# Mutating a nanobody against a YgdI/YgdR-like lipoprotein

The target is the lipoprotein YgdI/YgdR-like SH3-like domain-containing protein from Enterobacteriaceae.

Target sequence: MKKAHIFASLSFVTLLLTGCTTTYVMTTTSGSTIETQGKPEQDPGTGLTKYADAYGYHRVIKSSDVKQIDKGKTVLTW

Starting nanobody, numbered sequentially along its chain: EVQLVESGGGVVQPGGSLRLSCVASRIIVSMTIMAWYRQTPGNQRDWLATIVLSGYLNYADSVKGRFTVSRDNAKNTVYLQMNSLRPEDTALYYCRDQRYDYWGQGTLVTVSS

In silico complex, binder last:
Amino acid sequence: MKKAHIFASLSFVTLLLTGCTTTYVMTTTSGSTIETQGKPEQDPGTGLTKYADAYGYHRVIKSSDVKQIDKGKTVLTW
Amino acid sequence: EVQLVESGGGVVQPGGSLRLSCVASRIIVSMTIMAWYRQTPGNQRDWLATIVLSGYLNYADSVKGRFTVSRDNAKNTVYLQMNSLRPEDTALYYCRDQRYDYWGQGTLVTVSS
């Protein structure tokens, strides 16, 4: 009982210090591999795909250059 | 300076297996995207397989099911296990650090009966 209050408080602190994200992997038409943090956002109106790269930087690629998007692994993020 | 050194190439019969190694220095293989390519004379380098930061494995259709990429972080080494080799797999095989575009010298694989 009393340890549950401490455990709940520790769990809250842990959630504030860490997160989880699902990586995705895009295969380009040239055969290159792009790993993303989170799901790429395809915009049919612009013909562009927006994504966060493996280091968290926001990038854009022509949707026509993306051959395939696969769901990757769920990883802890900082 | 970054160095990537491939090894393990050689001559094998069709249906045989080889394991290639790519030992890296001055980069950490788990902190970059590592890939294997091959090249025949007069052609562009063909992408074969990639291991990304999370450890997700991506393969070209031509080698899927026959080739396996792996990483040993303690040895700072990436491997390409090649099974069921065919004469058309004869090529110079390169490893690449895809983030900064470093390439090794290549290791020759010859598959012939």
């Amino acid at each position: 009982m009393k340890k549950a209050h401490i455990f709940a408080s520790l769990s809250f602190v842990t959630l504030l210090l860490t997160g989880c994200t699902t990586t995705y992997v895009m295969t380009t038409t040239s055969g290159s591999t792009i790993e993303t943090q989170g799901k790429p956002e395809q915009d049919p109106g612009t013909g562009l795909t927006k994504y966060a790269d493996a280091y968290g930087y926001h990038r854009v690629i022509k949707s026509s250059d993306v051959k395939q998007i696969d769901k990757g692994k769920t990883v802890l993020t900082w | 300076e970054v160095q990537l050194v491939e090894s393990g190439g050689g001559v094998v019969q069709p249906g045989g297996s080889l394991r290639l190694s790519c030992v890296a220095s001055r980069i950490i293989v788990s902190m970059t995207i590592m890939a294997w390519y091959r090249q025949t004379p007069g052609n562009q380098r063909d992408w074969l397989a990639t291991i990304v930061l999370s450890g997700y494995l991506n393969y070209a259709d031509s080698v899927k099911g026959r080739f396996t990429v792996s990483r040993d972080n303690a040895k700072n080494t990436v491997y390409l296990q090649m099974n069921s080799l065919r004469p058309e797999d004869t090529a110079l095989y390169y490893c690449r650090d895809q983030r900064y575009d470093y390439w090794g010298q290549g290791t020759l694989v010859t598959v012939s009966s």

All structures and effects on binding described here are computed predictions, not laboratory measurements.

1. With tyrosine in place of Thr50 and tryptophan in place of Ser54, both in the nanobody's CDR2, binding is predicted to be severely impaired. Thr50 hydrogen-bonds to target Thr33, and Ser54 to target Glu35. The variant cannot be placed reliably, perhaps because large rings crowd these close polar contacts. The starting design remains the parent.

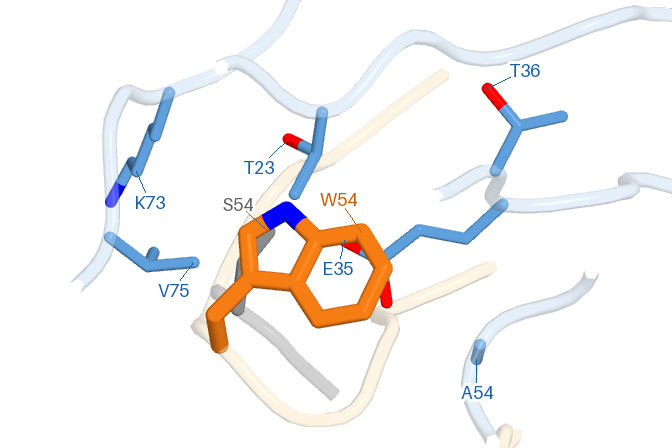
Tryptophan in place of Ser54, overlaid on the parent's pose near target Glu35 and Lys73, with the old side chain gray, the new one orange and target residues blue. Throughout, dashed lines are the polar contacts of just the one model drawn; the text counts only contacts that most of the models share.

2. Glutamate in place of Ser30 (CDR1) and aspartate in place of Gln98 (CDR3) are predicted to be very harmful. Ser30 has no lasting contact, while Gln98 hydrogen-bonds to the backbone of target Thr33. No dependable complex emerges to show which new charge matters, and the parent stays.

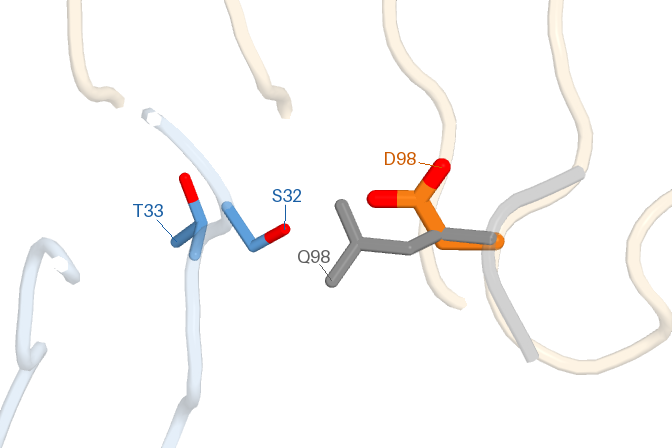
Aspartate in place of Gln98, overlaid on the parent's pose near target Ser32 and Thr33.

3. Lysine in place of Met31 (CDR1) and serine in place of Thr50 are predicted to improve binding greatly. Met31 only grazes target Tyr55, whereas Lys31 makes a backbone hydrogen bond to it. Ser50 keeps the bond and packing with target Thr33. Binder Ile33 now rests on target Thr33 and Ile34, and binder Leu53 on target Ala54. Removing threonine's methyl group may let the surfaces settle closer, though the mutations share the credit. This variant becomes the parent.

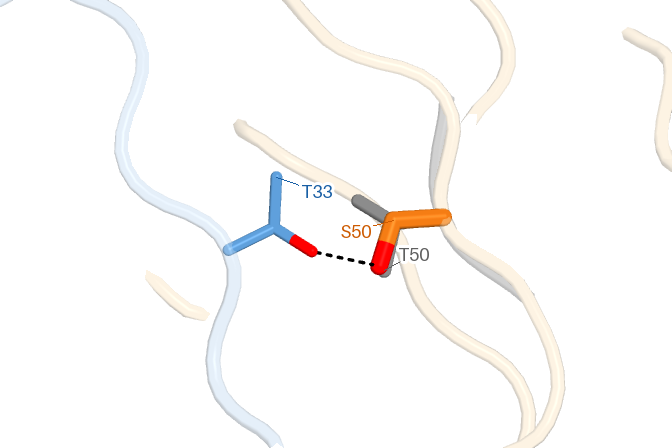
Serine in place of Thr50, beside target Thr33.

4. Next come phenylalanine in place of Lys31, aspartate in place of Gly55 (CDR2) and histidine in place of Arg96 (CDR3). The trio is predicted to be helpful and is carried forward. The mutated residues explain little: Phe31 loses the bond to target Tyr55, Asp55 skims target Lys73 as glycine did, and His96 loses a faint touch on target Ser32. The benefit may be indirect, since binder Ile33 and Gln98 gain hydrogen bonds to target Tyr55, and Ile33 also reaches target Glu35.

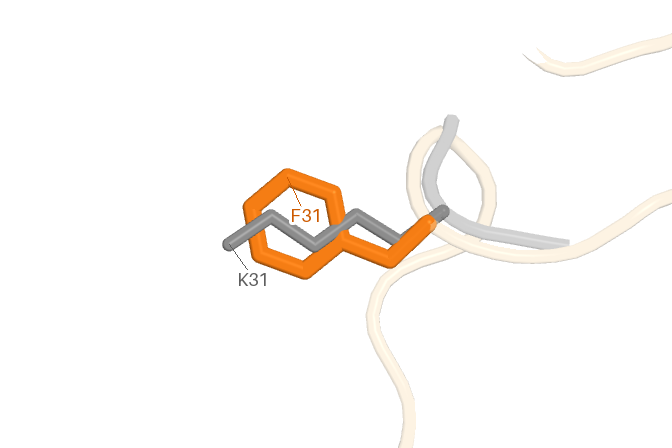
Phenylalanine in place of Lys31, with no target residue close enough to draw.

5. Tryptophan in place of Tyr56 (CDR2), with lysine in place of Arg99 (CDR3), is predicted to impair binding, so the parent is retained. Trp56 still covers target Val25 and Gly72 and adds Asp70, while Lys99 lies against target Tyr55 as arginine did. These contacts do not account for the decline.

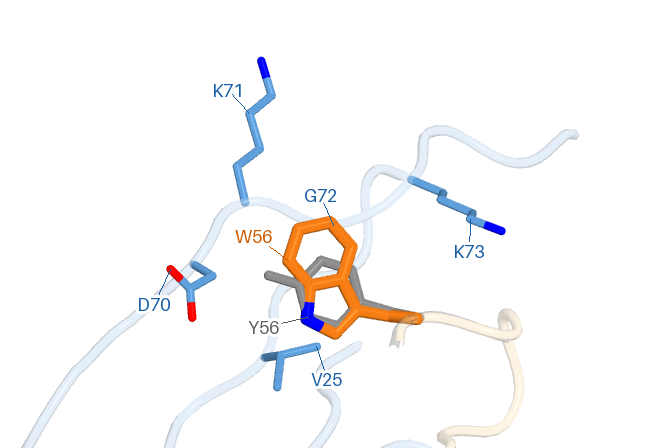
Tryptophan in place of Tyr56, near target Val25, Asp70 and Gly72.

6. Methionine in place of Leu53 (CDR2) and phenylalanine in place of Tyr56 are predicted to be harmful. Met53 keeps the backbone bond to target Glu35 and the packing on target Tyr55, but loses Ala54. Phe56 stays on target Val25 and trades Gly72 for Asp70. A new salt bridge from binder Asp61 to target Lys67 apparently fails to compensate, and neither mutation is kept.

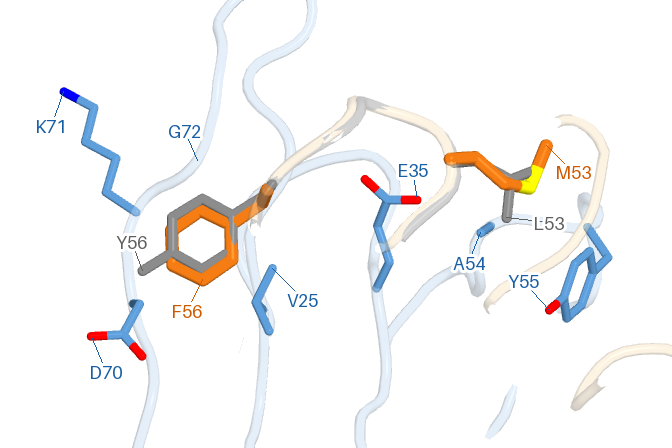
Methionine in place of Leu53 and phenylalanine in place of Tyr56, near target Val25, Ala54, Tyr55 and Asp70.

7. Lysine in place of Phe31, together with aspartate in place of Gln98, is predicted to improve binding, giving a new parent. Both side chains at 31 merely brush target Tyr55. Asp98 gives up the backbone of target Thr33, but keeps the hydrogen bond to Tyr55 and now packs against it too, plausibly because a short carboxylate suits the tyrosine hydroxyl. The loss in variant 2 may therefore reflect Glu30 or the different parent.

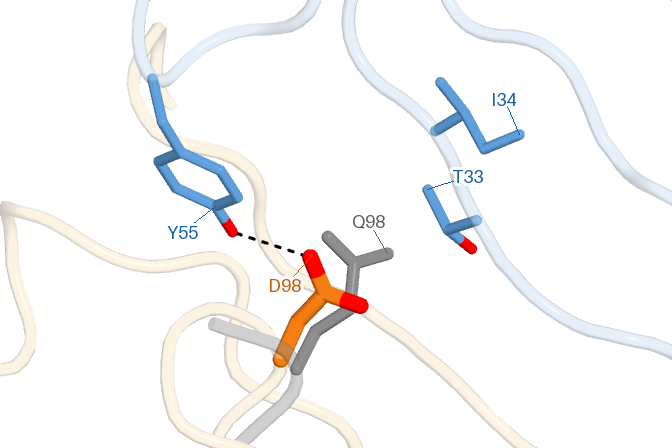
Aspartate in place of Gln98, near target Thr33, Ile34 and Tyr55.

8. Leucine in place of Lys31 and methionine in place of Ser54 are predicted to impair binding sharply. Lys31 is peripheral, but Ser54 makes backbone bonds to target Glu35 and Lys73 and a side-chain bond to Glu35. Methionine is longer and lacks the hydroxyl, which may explain why the model finds no convincing pose. The parent stands.

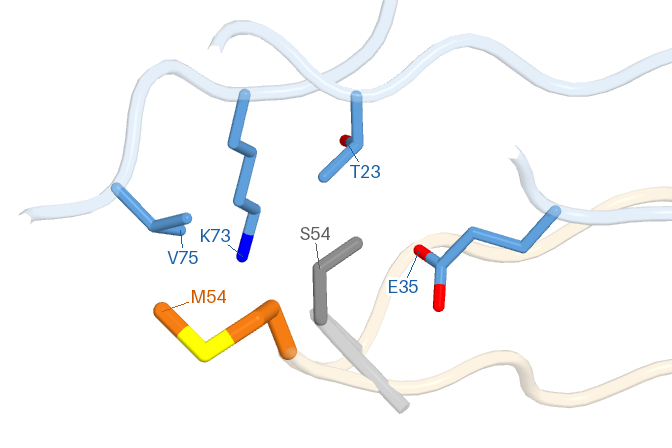
Methionine in place of Ser54, overlaid on the parent's pose near target Glu35 and Lys73.

9. With phenylalanine in place of Leu53 and glutamate in place of Asp55, the variant is predicted to impair binding heavily and is set aside. Its position on the target is uncertain. Asp55 hardly meets target Lys73, whereas Leu53 fits against target Ala54 and Tyr55, so the rigid ring seems the likelier cause.

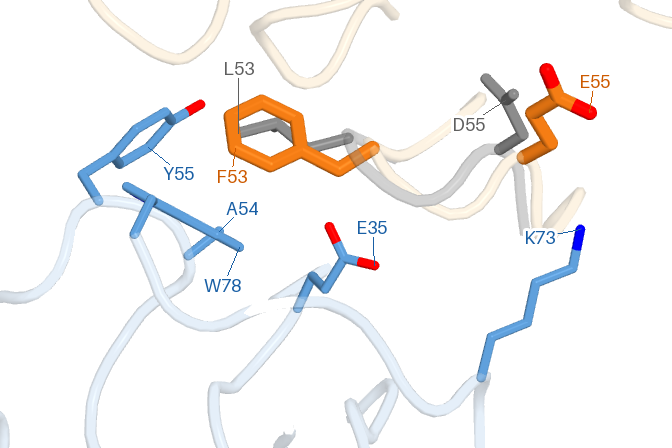
Phenylalanine in place of Leu53 and glutamate in place of Asp55, near target Glu35, Ala54, Tyr55 and Lys73.

10. Methionine in place of Ile33 (CDR1), threonine in place of Ser50 and glutamate in place of Asp98 are predicted to be very harmful. Met33 retains the backbone bond to target Tyr55 but loses the packing along target Thr33, Ile34 and Glu35. Thr50 keeps serine's contacts, while the longer Glu98 no longer holds target Tyr55. Similar chemistry seems insufficient when shape and reach change. The parent is unchanged.

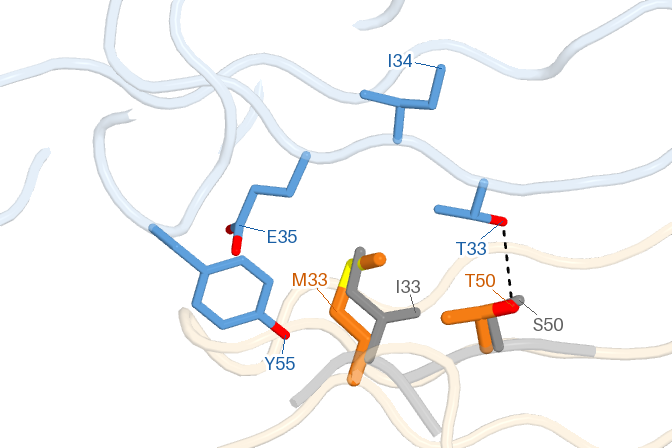
Methionine in place of Ile33 and threonine in place of Ser50, near target Thr33, Ile34, Glu35 and Tyr55.

11. Glutamine in place of Lys31 and histidine in place of Leu53 are predicted to impair binding greatly, and both are dropped. No trustworthy pose results. Lys31 has little contact to lose, so a polar ring may be a poor substitute for leucine against target Ala54 and Tyr55.

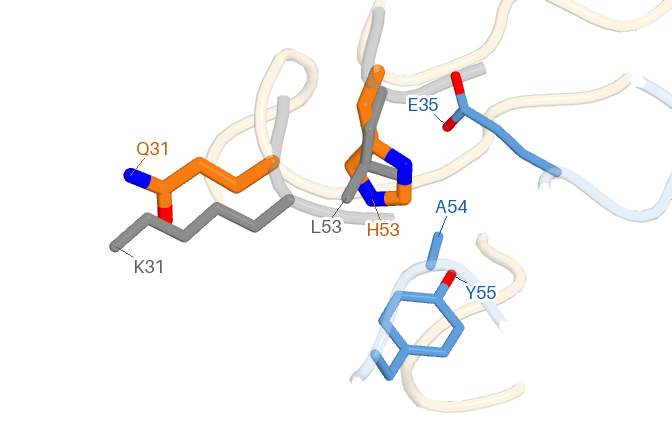
Histidine in place of Leu53 and glutamine in place of Lys31, near target Glu35, Ala54 and Tyr55.

12. The pairing of glutamate in place of Ile33 and glycine in place of Leu53 is predicted to be severely harmful. It removes two hydrophobic side chains that pack on the target and may set a negative charge beside target Glu35. Either could explain the unreliable docking. The parent stays.

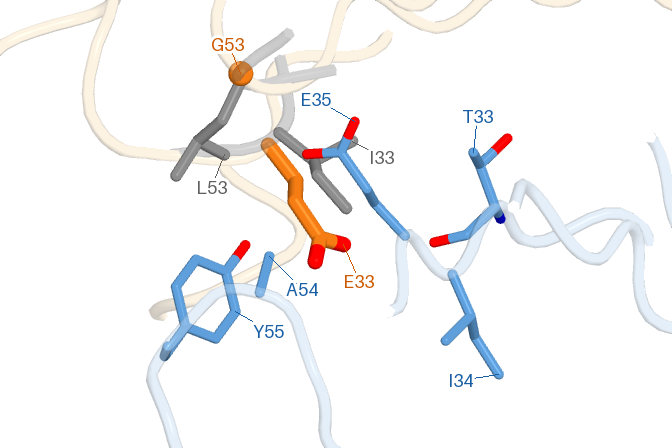
Glutamate in place of Ile33 and glycine in place of Leu53, overlaid on the parent's pose near target Ile34, Glu35 and Tyr55.

13. Tyrosine in place of Ser50 and isoleucine in place of Leu53 are predicted to impair binding drastically and are discarded. As in variant 1, a design carrying Tyr50 has no credible pose, suggesting little room beside target Thr33. Isoleucine branches nearer the backbone than leucine, but its own effect cannot be separated.

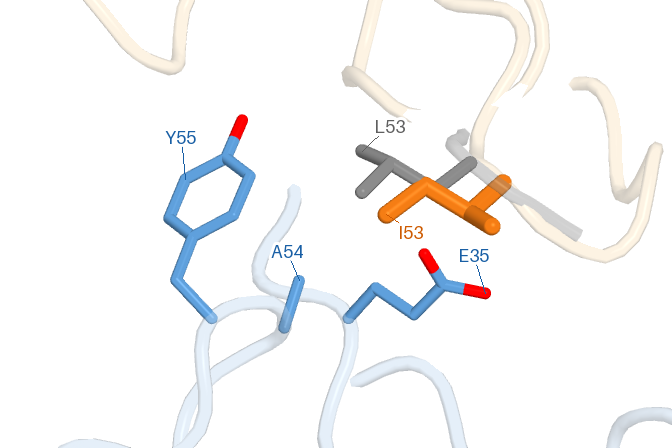
Isoleucine in place of Leu53, near target Glu35, Ala54 and Tyr55.

14. In CDR1, tryptophan in place of Thr32 and threonine in place of Ile33 are predicted to be highly harmful, so the parent remains. The complex is poorly defined. Binder Thr32 only skims target Tyr55, and a bulky ring might disturb the loop, while threonine offers less nonpolar surface than Ile33 for the target's strand.

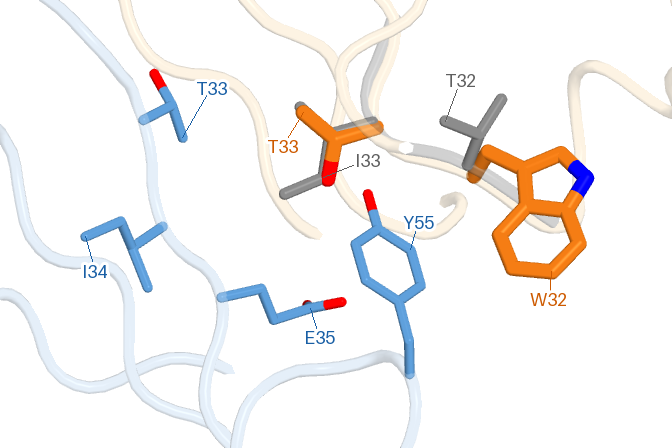
Tryptophan in place of Thr32 and threonine in place of Ile33, overlaid on the parent's pose near target Thr33, Ile34, Glu35 and Tyr55.

15. Threonine in place of Val52 (CDR2), phenylalanine in place of Tyr56 and arginine in place of His96 are predicted to be harmless, but offer no gain and are not adopted. Thr52 adds a hydrogen bond to target Glu35, though both it and binder Asn58 lose target Val25. Phe56 still packs on target Val25 and Asp70, but loses Gly72 and the hydrogen bond that Tyr56 makes to Asp70 in this parent. Neither residue at 96 makes steady contact. Gains and losses may cancel.

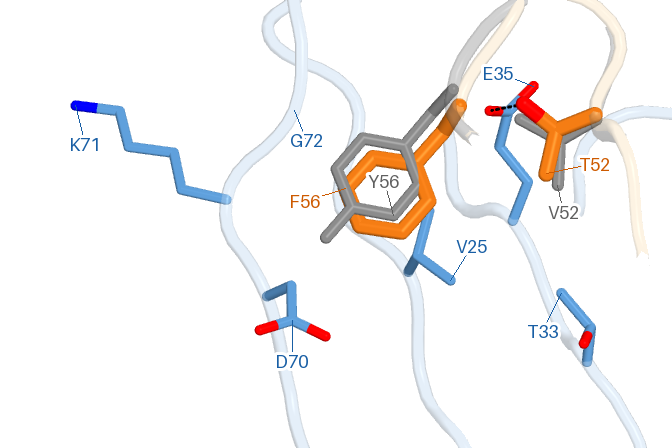
Threonine in place of Val52 and phenylalanine in place of Tyr56, near target Val25, Glu35 and Asp70.

16. Threonine in place of Ser54 and serine in place of Tyr56 are predicted to impair binding greatly. Thr54 preserves serine's hydrogen bonds and adds packing on target Glu35. Ser56, however, scarcely reaches the patch that tyrosine covers, and framework Trp47 loses target Thr27. The missing ring is the more plausible cause. The parent is retained.

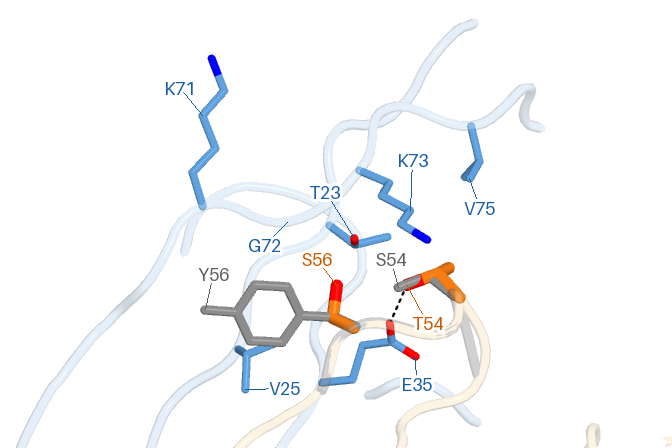
Threonine in place of Ser54 and serine in place of Tyr56, near target Val25, Glu35, Gly72 and Lys73.

17. Threonine in place of both Ser50 and Val52 is predicted to be harmful, and the parent stays. Thr50 keeps its hold on target Thr33, and Thr52 again exchanges target Val25 for a bond to Glu35. Yet binder Ile33 loses its packing on target Thr33, Ile34 and Glu35. That loss is absent in variant 15 and reverses a gain in variant 3, suggesting that the extra methyl at 50 hinders its neighbor.

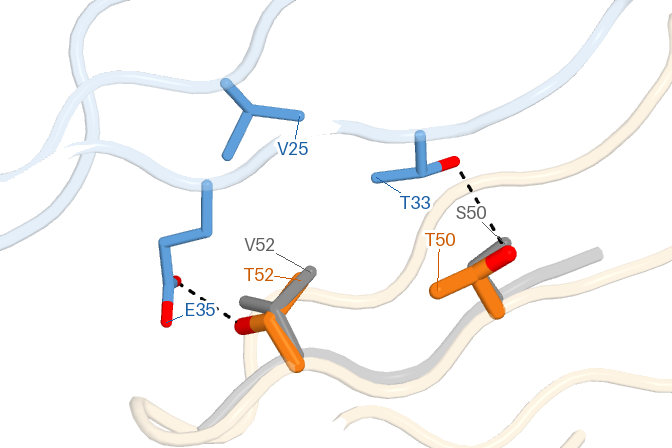
Threonine in place of Ser50 and of Val52, near target Val25, Thr33 and Glu35.

18. Histidine in place of Leu53, leucine in place of Ser54 and tyrosine in place of Arg99 are predicted to be very harmful and are not kept. The model cannot settle on a binding mode. Leucine lacks the hydroxyl that engages target Glu35, and both other mutations alter packing on target Tyr55, so any of the three may contribute.

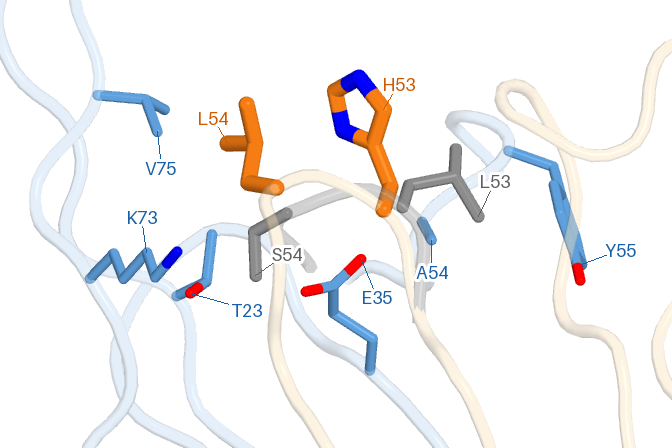
Histidine in place of Leu53 and leucine in place of Ser54, overlaid on the parent's pose near target Glu35, Tyr55 and Lys73.

The best design overall is variant 7, which differs from the start by Lys31, Ser50, Asp55, His96 and Asp98. Its interface is confidently modelled, and it is predicted to bind far better than the starting nanobody.

Final sequence: EVQLVESGGGVVQPGGSLRLSCVASRIIVSKTIMAWYRQTPGNQRDWLASIVLSDYLNYADSVKGRFTVSRDNAKNTVYLQMNSLRPEDTALYYCHDDRYDYWGQGTLVTVSS

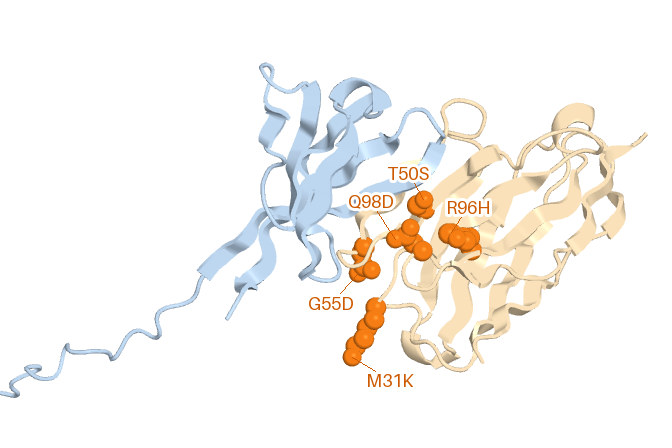
The whole final complex, with the target pale blue, the binder pale orange and side chains that differ from the start as orange spheres.

The predictions favor a binder that fits closely along the target's Thr33–Glu35 strand. On the binder, they favor isoleucine at 33 for packing, serine at 50 to bond with target Thr33, and a small hydroxyl side chain at 54 for target Glu35. Target Tyr55 is best met by the backbone of binder Ile33, together with leucine at 53, a short carboxylate at 98 and arginine at 99. Binder Val52 and an aromatic ring at 56, preferably tyrosine, cover target Val25, while binder Trp47 and Asn58, never mutated, hold target Thr27.

The predictions disfavor bulk at binder positions 50 and 54, replacement of Ile33 or Leu53, and removal of the ring at 56. Binder positions 31, 55 and 96 contribute little direct contact. Because every variant combines mutations, these preferences remain inferences.